User: An arginine on a loop of my target, a DUF3558 domain-containing protein from Rhodococcus, meets aromatic rings and an acidic side chain from a minibinder.

Target: MSRHSYRKPLIAATIALAATLTACGEPSTENGAGGTLTTPNKNEGLFDPCSIPDDALAAAGLDPATEDAGFFGVQRTGWEVCGWTGSWFFIDVLSTSHTFDDVKNNPANTDLAPVDLPGREAVSFRHVSDDDAEVCDVAFPSSSGTITVRSYKKGSEAAEESLCELALDYAHTFDEHLPR

Starting binder: QEKKEDKLDRANRYLAILLFFASNGDFSPEEFEKYSEKLEPYLKKNPELSEEEKKSIIRKFKDIVESIVQ

Predicted starting complex, target first:
Amino acid sequence: MSRHSYRKPLIAATIALAATLTACGEPSTENGAGGTLTTPNKNEGLFDPCSIPDDALAAAGLDPATEDAGFFGVQRTGWEVCGWTGSWFFIDVLSTSHTFDDVKNNPANTDLAPVDLPGREAVSFRHVSDDDAEVCDVAFPSSSGTITVRSYKKGSEAAEESLCELALDYAHTFDEHLPR
Amino acid sequence: QEKKEDKLDRANRYLAILLFFASNGDFSPEEFEKYSEKLEPYLKKNPELSEEEKKSIIRKFKDIVESIVQ
């Protein structure tokens, strides 16, 4: 077990209960657990990446019909996510209230390198937990926090180019639709 | 319609997004419960996924929960 860098005090028992029951339940159709978030509603004022126009997506070789707001539609306070399917990859755009300094100083983000995105201070990075090198992110600041453009290689496919180059290409393509 | 491989790839993409969220902030038990409550029905409504593939997705989710460390 080589998990020396990822320990936190957590309530593992709660997760185990939810994960061990195949018949665990009733779908909760309400965001009624929204009152269980102890933070202020930080998503007001965040850029919603699903607002990128369909014609911009189609011009970029993405299928607007594949638009997907993330993990089963579960909202995360402080994050707005949208993504689309390509031939061997997914593109995700993530909008967060975390600052660009938060991103650059996060030890989970590895291989930080400056990248050329005119008019923006941008970095590319990988992730310490991405053992299979399936993800590359390009991030830059915005008025409400940080925008990240993510390329994700489908596990069933071979990469046809560098994932970091792909993420940067989409950052260039989407730039006019992304907040400053 | 959507192929089996695409459904598996989408599930793994979602897990990678969840890992990114977790690495950038603390999760409460309630937040992990929300993700867990969505994952099981997703796997059930995709019968073309093998039991091995479903187990792999569940294992990755549990690993993310366990990997919230400093």

How should I read the outcomes of mutating it?

Expert: The structures and binding changes are all computational predictions, with nothing observed experimentally. Each design is compared with the parent, the best so far. In this discussion, residues numbered 68 and above are the target's, including that arginine, Arg76; lower numbers are the binder's.

User: What about Y14K with F21Y? On the binder's first helix, Tyr14 lies against the target's Asp68, Gly70, Phe71 and Phe72, and Phe21 against Arg76, Trp79 and Val81.

Expert: The pair comes out ahead in the prediction and becomes the parent. Lys14 forms a salt bridge with Asp68, while Tyr21 keeps the ring's packing and adds a backbone-mediated hydrogen bond with Arg76. Either could be responsible.

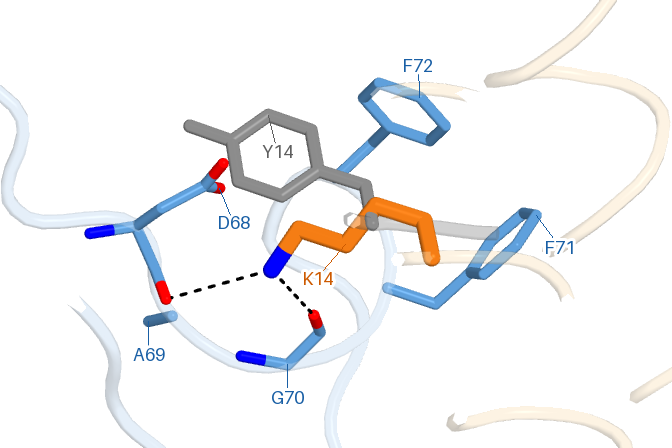
Y14K beside Asp68, Gly70, Phe71 and Phe72, with the old side chain gray, the new one orange and target residues blue. Here and below, any dashes link polar atoms that lie close in one sampled model; some don't hold up in repeat predictions, and the text doesn't count them.

User: And K38M with E66H? Lys38, on the second helix, rests on Phe72 and Val74; Glu66, on the third, hardly reaches the target.

Expert: This design comes out far behind in the prediction. Met38 keeps only Val74, His66 finds no stable partner, and Arg10 also leaves Phe72. Uncovering that ring may be the cost.

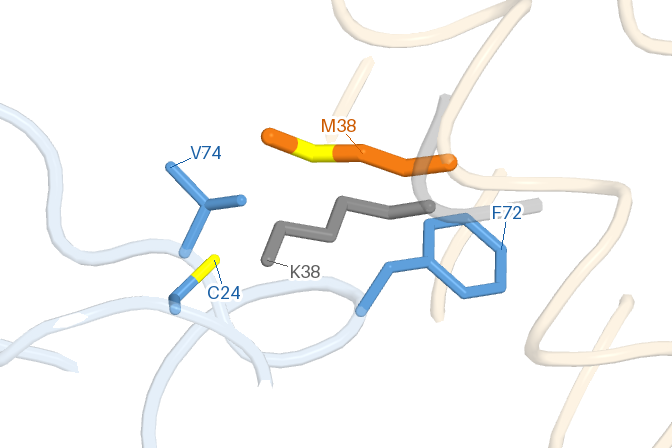
K38M near Phe72 and Val74.

User: Y21K with E31Q? Tyr21 covers Arg76, Trp79 and Val81, and Glu31 in the second helix pairs with Arg76.

Expert: The prediction puts it behind. Lys21 retains only Trp79, and Gln31 loses the salt bridge. Arg76 probably prefers a ring and an acid to another positive charge.

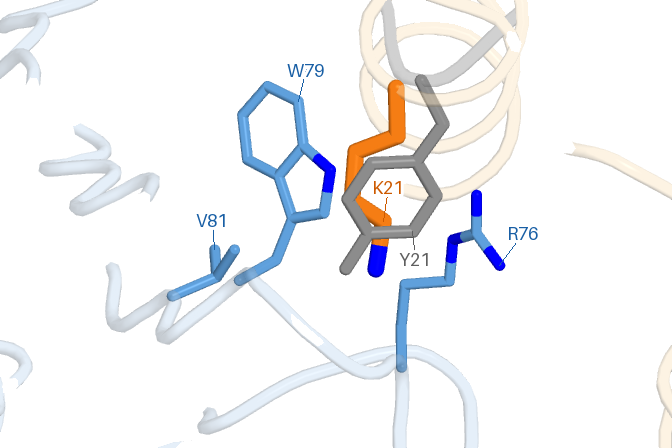
Y21K with Arg76, Trp79 and Val81.

User: S23T with Y35D? Ser23's backbone hydrogen-bonds to Asn106, and Tyr35, in the second helix, lies on Phe71 and Val74.

Expert: It falls far behind in the prediction, despite new contacts. Thr23 reaches Ala108 and His127, and Asp35 pairs with Arg76 but loses Val74. The binder shifts, and a small acid is likely a poor cover for this hydrophobic patch.

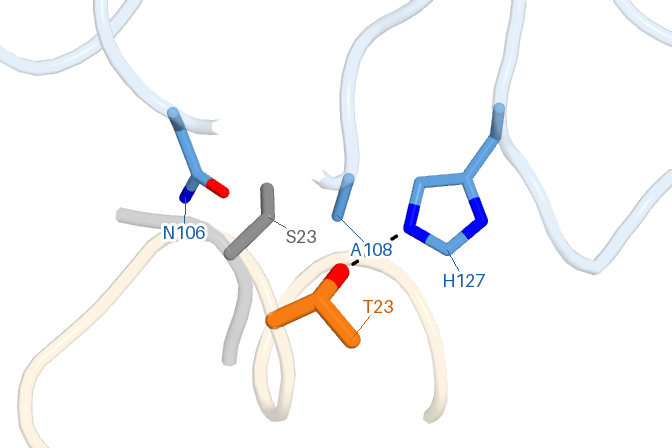
S23T among Asn106, Ala108 and His127.

User: What does G25D do? Gly25, in the loop after the first helix, has only a backbone hydrogen bond with Arg76.

Expert: It comes out ahead in the prediction and is carried forward. Asp25 forms a salt bridge with Arg76 and hydrogen-bonds to Trp79 and His98. A carboxylate seems well matched to this cluster of donors.

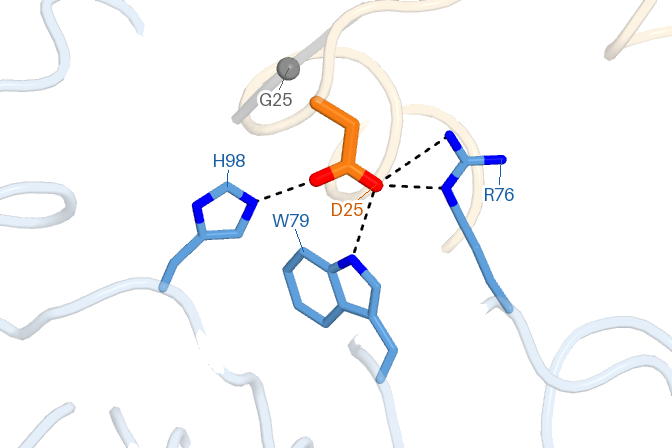
G25D beside Arg76, Trp79 and His98.

User: Then D25N with Y42L? Asp25 has those three partners, and Tyr42, in the second helix, leans on Phe72.

Expert: In the prediction, this pair lands far behind. Neither new residue holds a lasting contact. The lost charge, the lost ring or both could explain it.

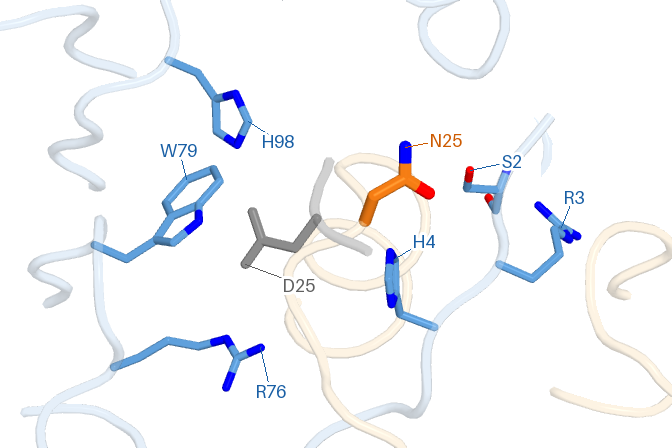
D25N with Arg76, Trp79 and His98.

User: L18A? Leu18 sits in the first helix against Phe71.

Expert: That mutation alone comes out far behind in the prediction. Ala18 still touches Phe71, but a methyl group presumably buries much less of the ring than leucine does.

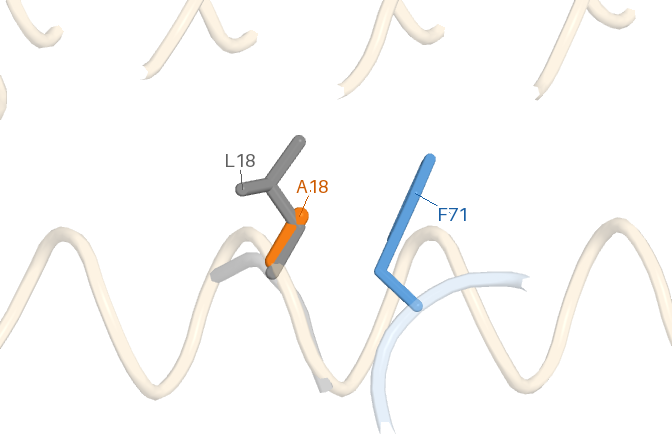
L18A next to Phe71.

User: D9E with E66D? Asp9, early in the first helix, touches Phe90 and Lys154 and hydrogen-bonds to Gly155's backbone. Glu66 has no regular partner.

Expert: The prediction has them about level, so the parent stays. Glu9 preserves those contacts and Asp66 remains free, suggesting that either acid fits.

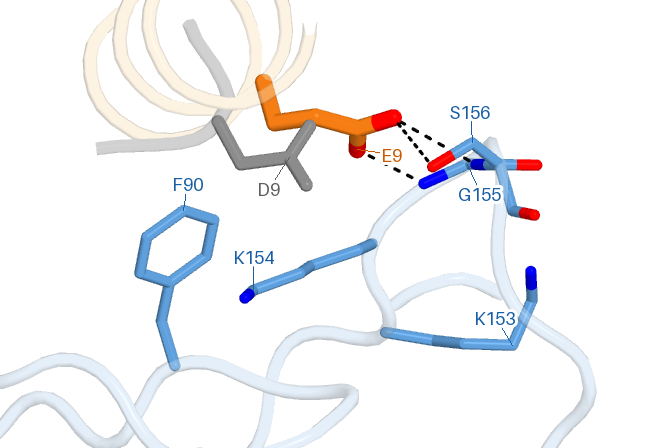
D9E near Phe90, Lys154, Gly155 and Ser156.

User: How about Y35L? In this parent, Tyr35 lies on Phe71 and hydrogen-bonds to Arg76.

Expert: Leucine comes out behind in the prediction. It keeps Phe71 but cannot make the hydrogen bond, and Leu15 and Leu39 slip off Phe71 too. Tyrosine may help organize the packing around that ring.

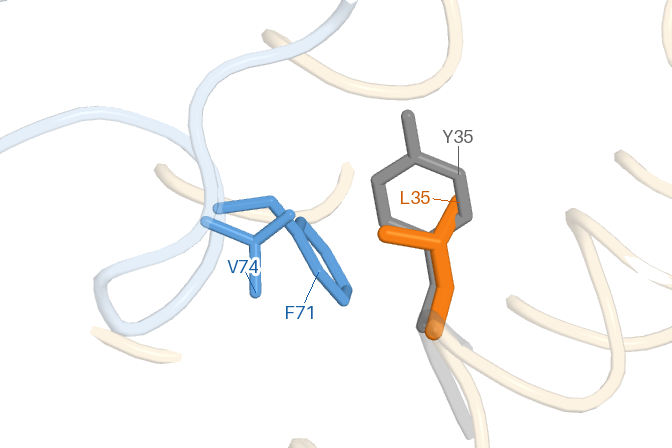
Y35L with Phe71 and Val74.

User: D25E with D26M? Asp25 engages Arg76, Trp79 and His98, while its loop neighbor Asp26 only grazes Arg76.

Expert: Together they end up behind in the prediction. Glu25 keeps the salt bridge and hydrogen bonds but loses the packing against Arg76, and Met26 adds nothing. The longer acid may fit less snugly, though removing Asp26's charge could also matter.

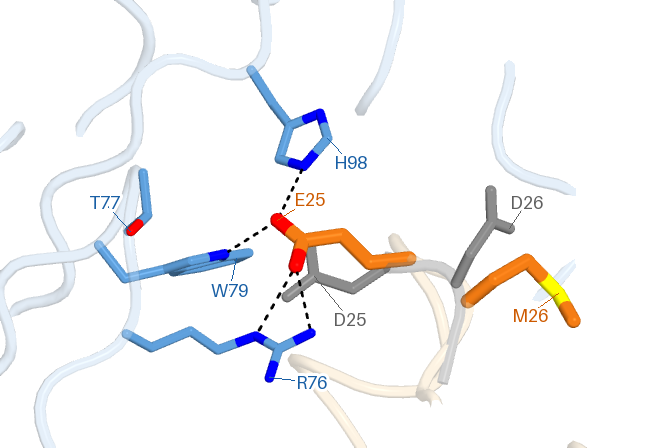
D25E and D26M near Arg76, Trp79 and His98.

User: Y21A with F27M? Tyr21 spans Arg76, Trp79 and Val81, and Phe27, in the loop, also presses on Arg76.

Expert: The prediction leaves this design far behind. Ala21 touches Phe71 and Trp79 in a shifted pose, and Met27 scarcely reaches Arg76. Stripping both rings from the arginine is the likely problem.

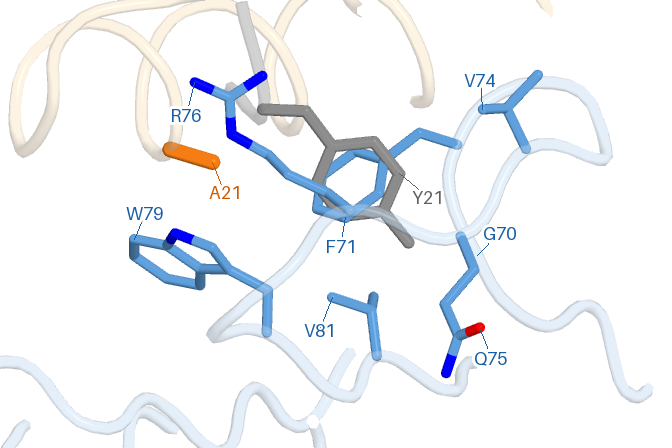
Y21A with Phe71, Arg76, Trp79 and Val81.

User: L19Q with Y35M? Leu19, on the first helix, brushes Ser129; Tyr35 contacts Phe71 and Arg76.

Expert: This one is behind in the prediction. Gln19 settles on Ser129 and Met35 on Phe71 and Val74, but Arg76 loses both Tyr35's hydrogen bond and Asp25's salt bridge. Those losses may outweigh the added packing.

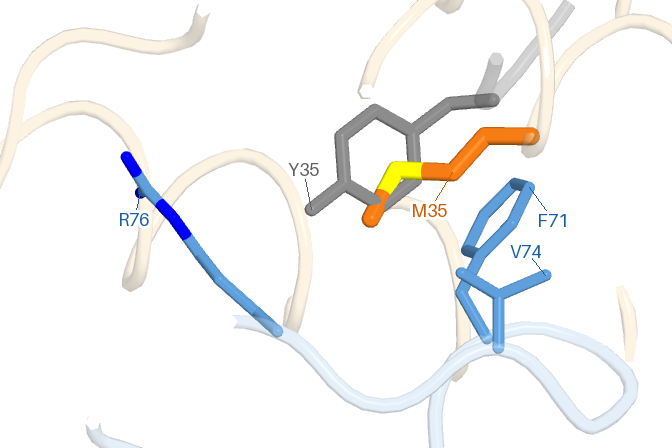
Y35M beside Phe71, Val74 and Arg76.

User: R10Y? Arg10, on the first helix, pairs with Asp68 and rests on Phe72.

Expert: It comes out about even in the prediction and is not kept. Tyr10 hydrogen-bonds to Asp68 and lies against both residues, so the positive charge appears dispensable here.

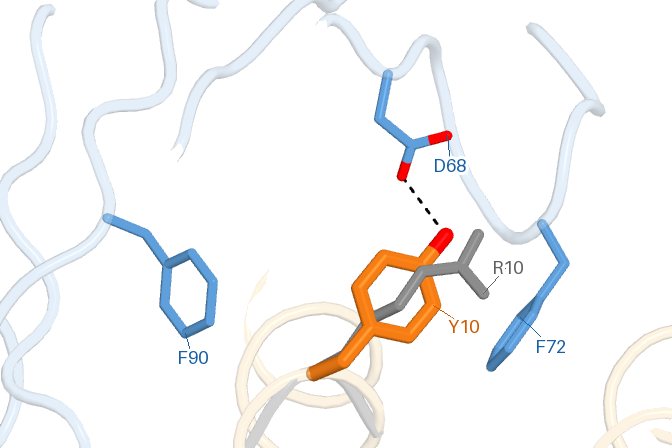
R10Y near Asp68, Phe72 and Phe90.

User: A11L? Ala11, next along the helix, only just reaches Phe72.

Expert: The prediction shows little change, and the parent stands. Leu11 gains Phe72, but Arg10 moves from Asp68 and Phe72 toward Phe90, perhaps canceling the benefit.

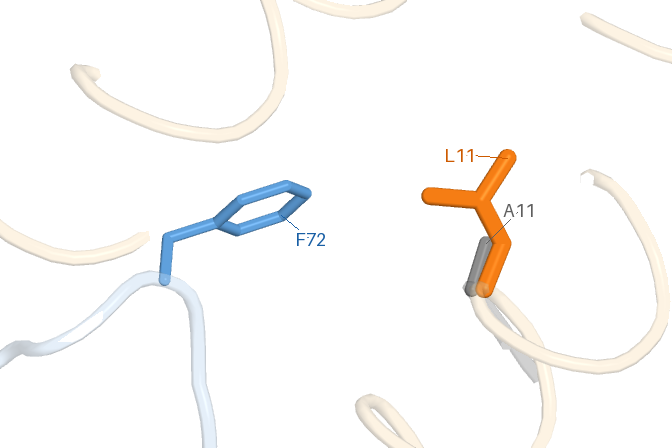
A11L against Phe72.

User: F20M? Phe20, on the first helix, nestles among Trp79, Leu94, Phe125 and Arg150.

Expert: It roughly ties with the parent in the prediction, so Phe20 stays. Met20 keeps only Trp79 and Leu94. The contacts don't explain why losing the others costs so little.

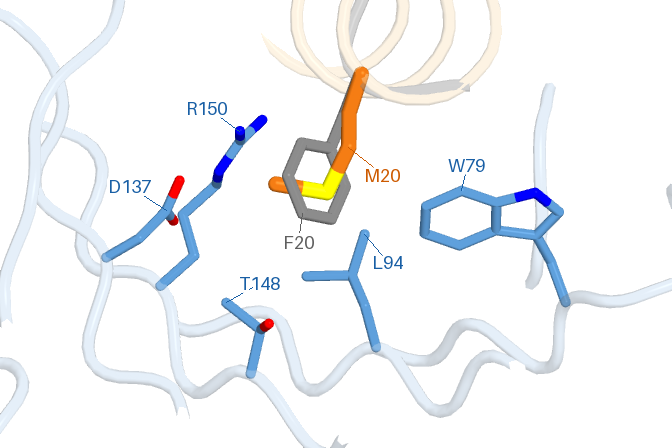
F20M with Trp79, Leu94 and Arg150.

User: R13F with I17L? Both are on the first helix. Arg13 forms salt bridges with Asp68 and Asp92 and lies on Phe90 and Tyr152, while Ile17 touches Val81.

Expert: This design comes out ahead in the prediction and becomes the parent. Phe13 rests on Phe90, Asp92 and Tyr152, and Leu17 adds Gly70 to Val81. Nonpolar packing on these strands may be worth more than salt bridges that compete with water, but neither mutation can be credited alone.

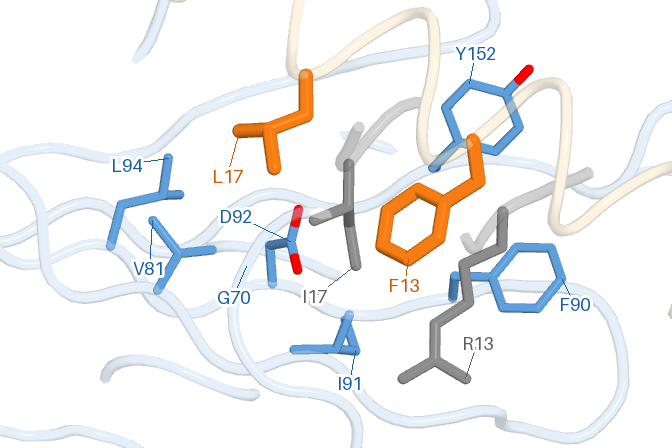
R13F and I17L with Gly70, Val81, Phe90, Asp92 and Tyr152.

User: R10I with Y35M? Arg10 now touches Phe72 and Phe90 and hydrogen-bonds to Thr85; Tyr35 covers Phe71 and Val74.

Expert: They drop far behind in the prediction. Ile10 retains only Phe90, while Met35 keeps both partners. Isoleucine may lack the reach and polar tip of arginine or tyrosine, though Met35 could share the blame.

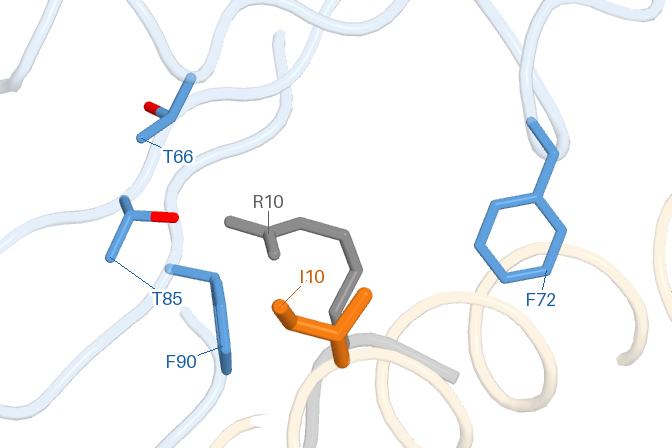
R10I near Phe72, Thr85 and Phe90.

User: L19Q with Y42F? Leu19 now sits against Ser129, and Tyr42 against Phe72.

Expert: The pair comes out behind in the prediction. Both contacts persist, but the binder shifts and Leu15 leaves Phe71. The contacts offer no clear cause.

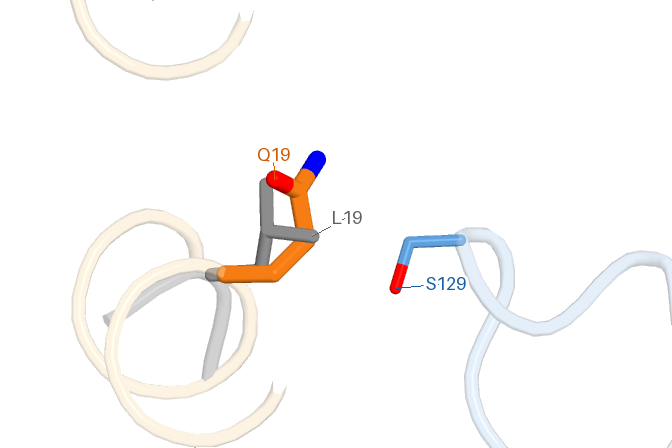
L19Q beside Ser129.

User: Which design is best overall, and what does this target want?

Expert: The best combines R13F, Y14K, I17L, F21Y and G25D. It comes out far ahead of the start in the prediction, with a confidently modelled interface.

Final binder: QEKKEDKLDRANFKLALLLFYASNDDFSPEEFEKYSEKLEPYLKKNPELSEEEKKSIIRKFKDIVESIVQ

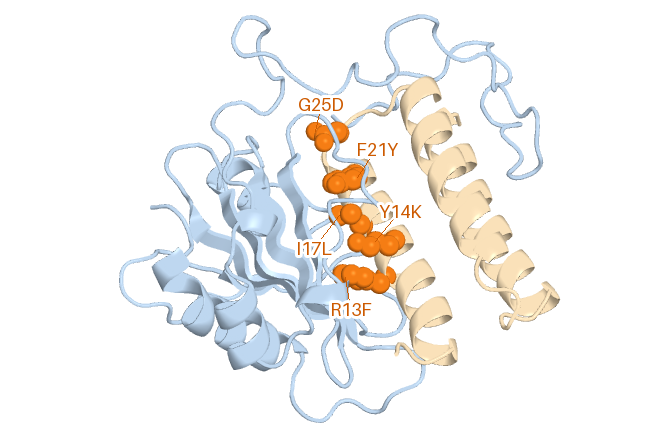
The whole final complex, with the target pale blue, the binder pale orange and side chains that differ from the start as orange spheres.

The predictions favor a short acid at binder position 25, facing the target's Arg76, Trp79 and His98, with rings at 21 and 27 and Glu31 around the same arginine. They favor keeping Phe71, Phe72 and Val74 well covered, most clearly by Leu18 and Tyr35, and probably by Lys38 and Tyr42 too. Phe13 against Phe90 and Tyr152, Leu17 against Val81 and Lys14 beside Asp68 are also favored, though each arrives with a second mutation.

There is some freedom: position 9 takes either acid, 10 takes arginine or tyrosine, 11 takes alanine or leucine, and 20 takes phenylalanine or methionine. The predictions argue against shrinking Leu18, replacing Tyr35, or removing rings and negative charge around Arg76, even when new contacts appear elsewhere.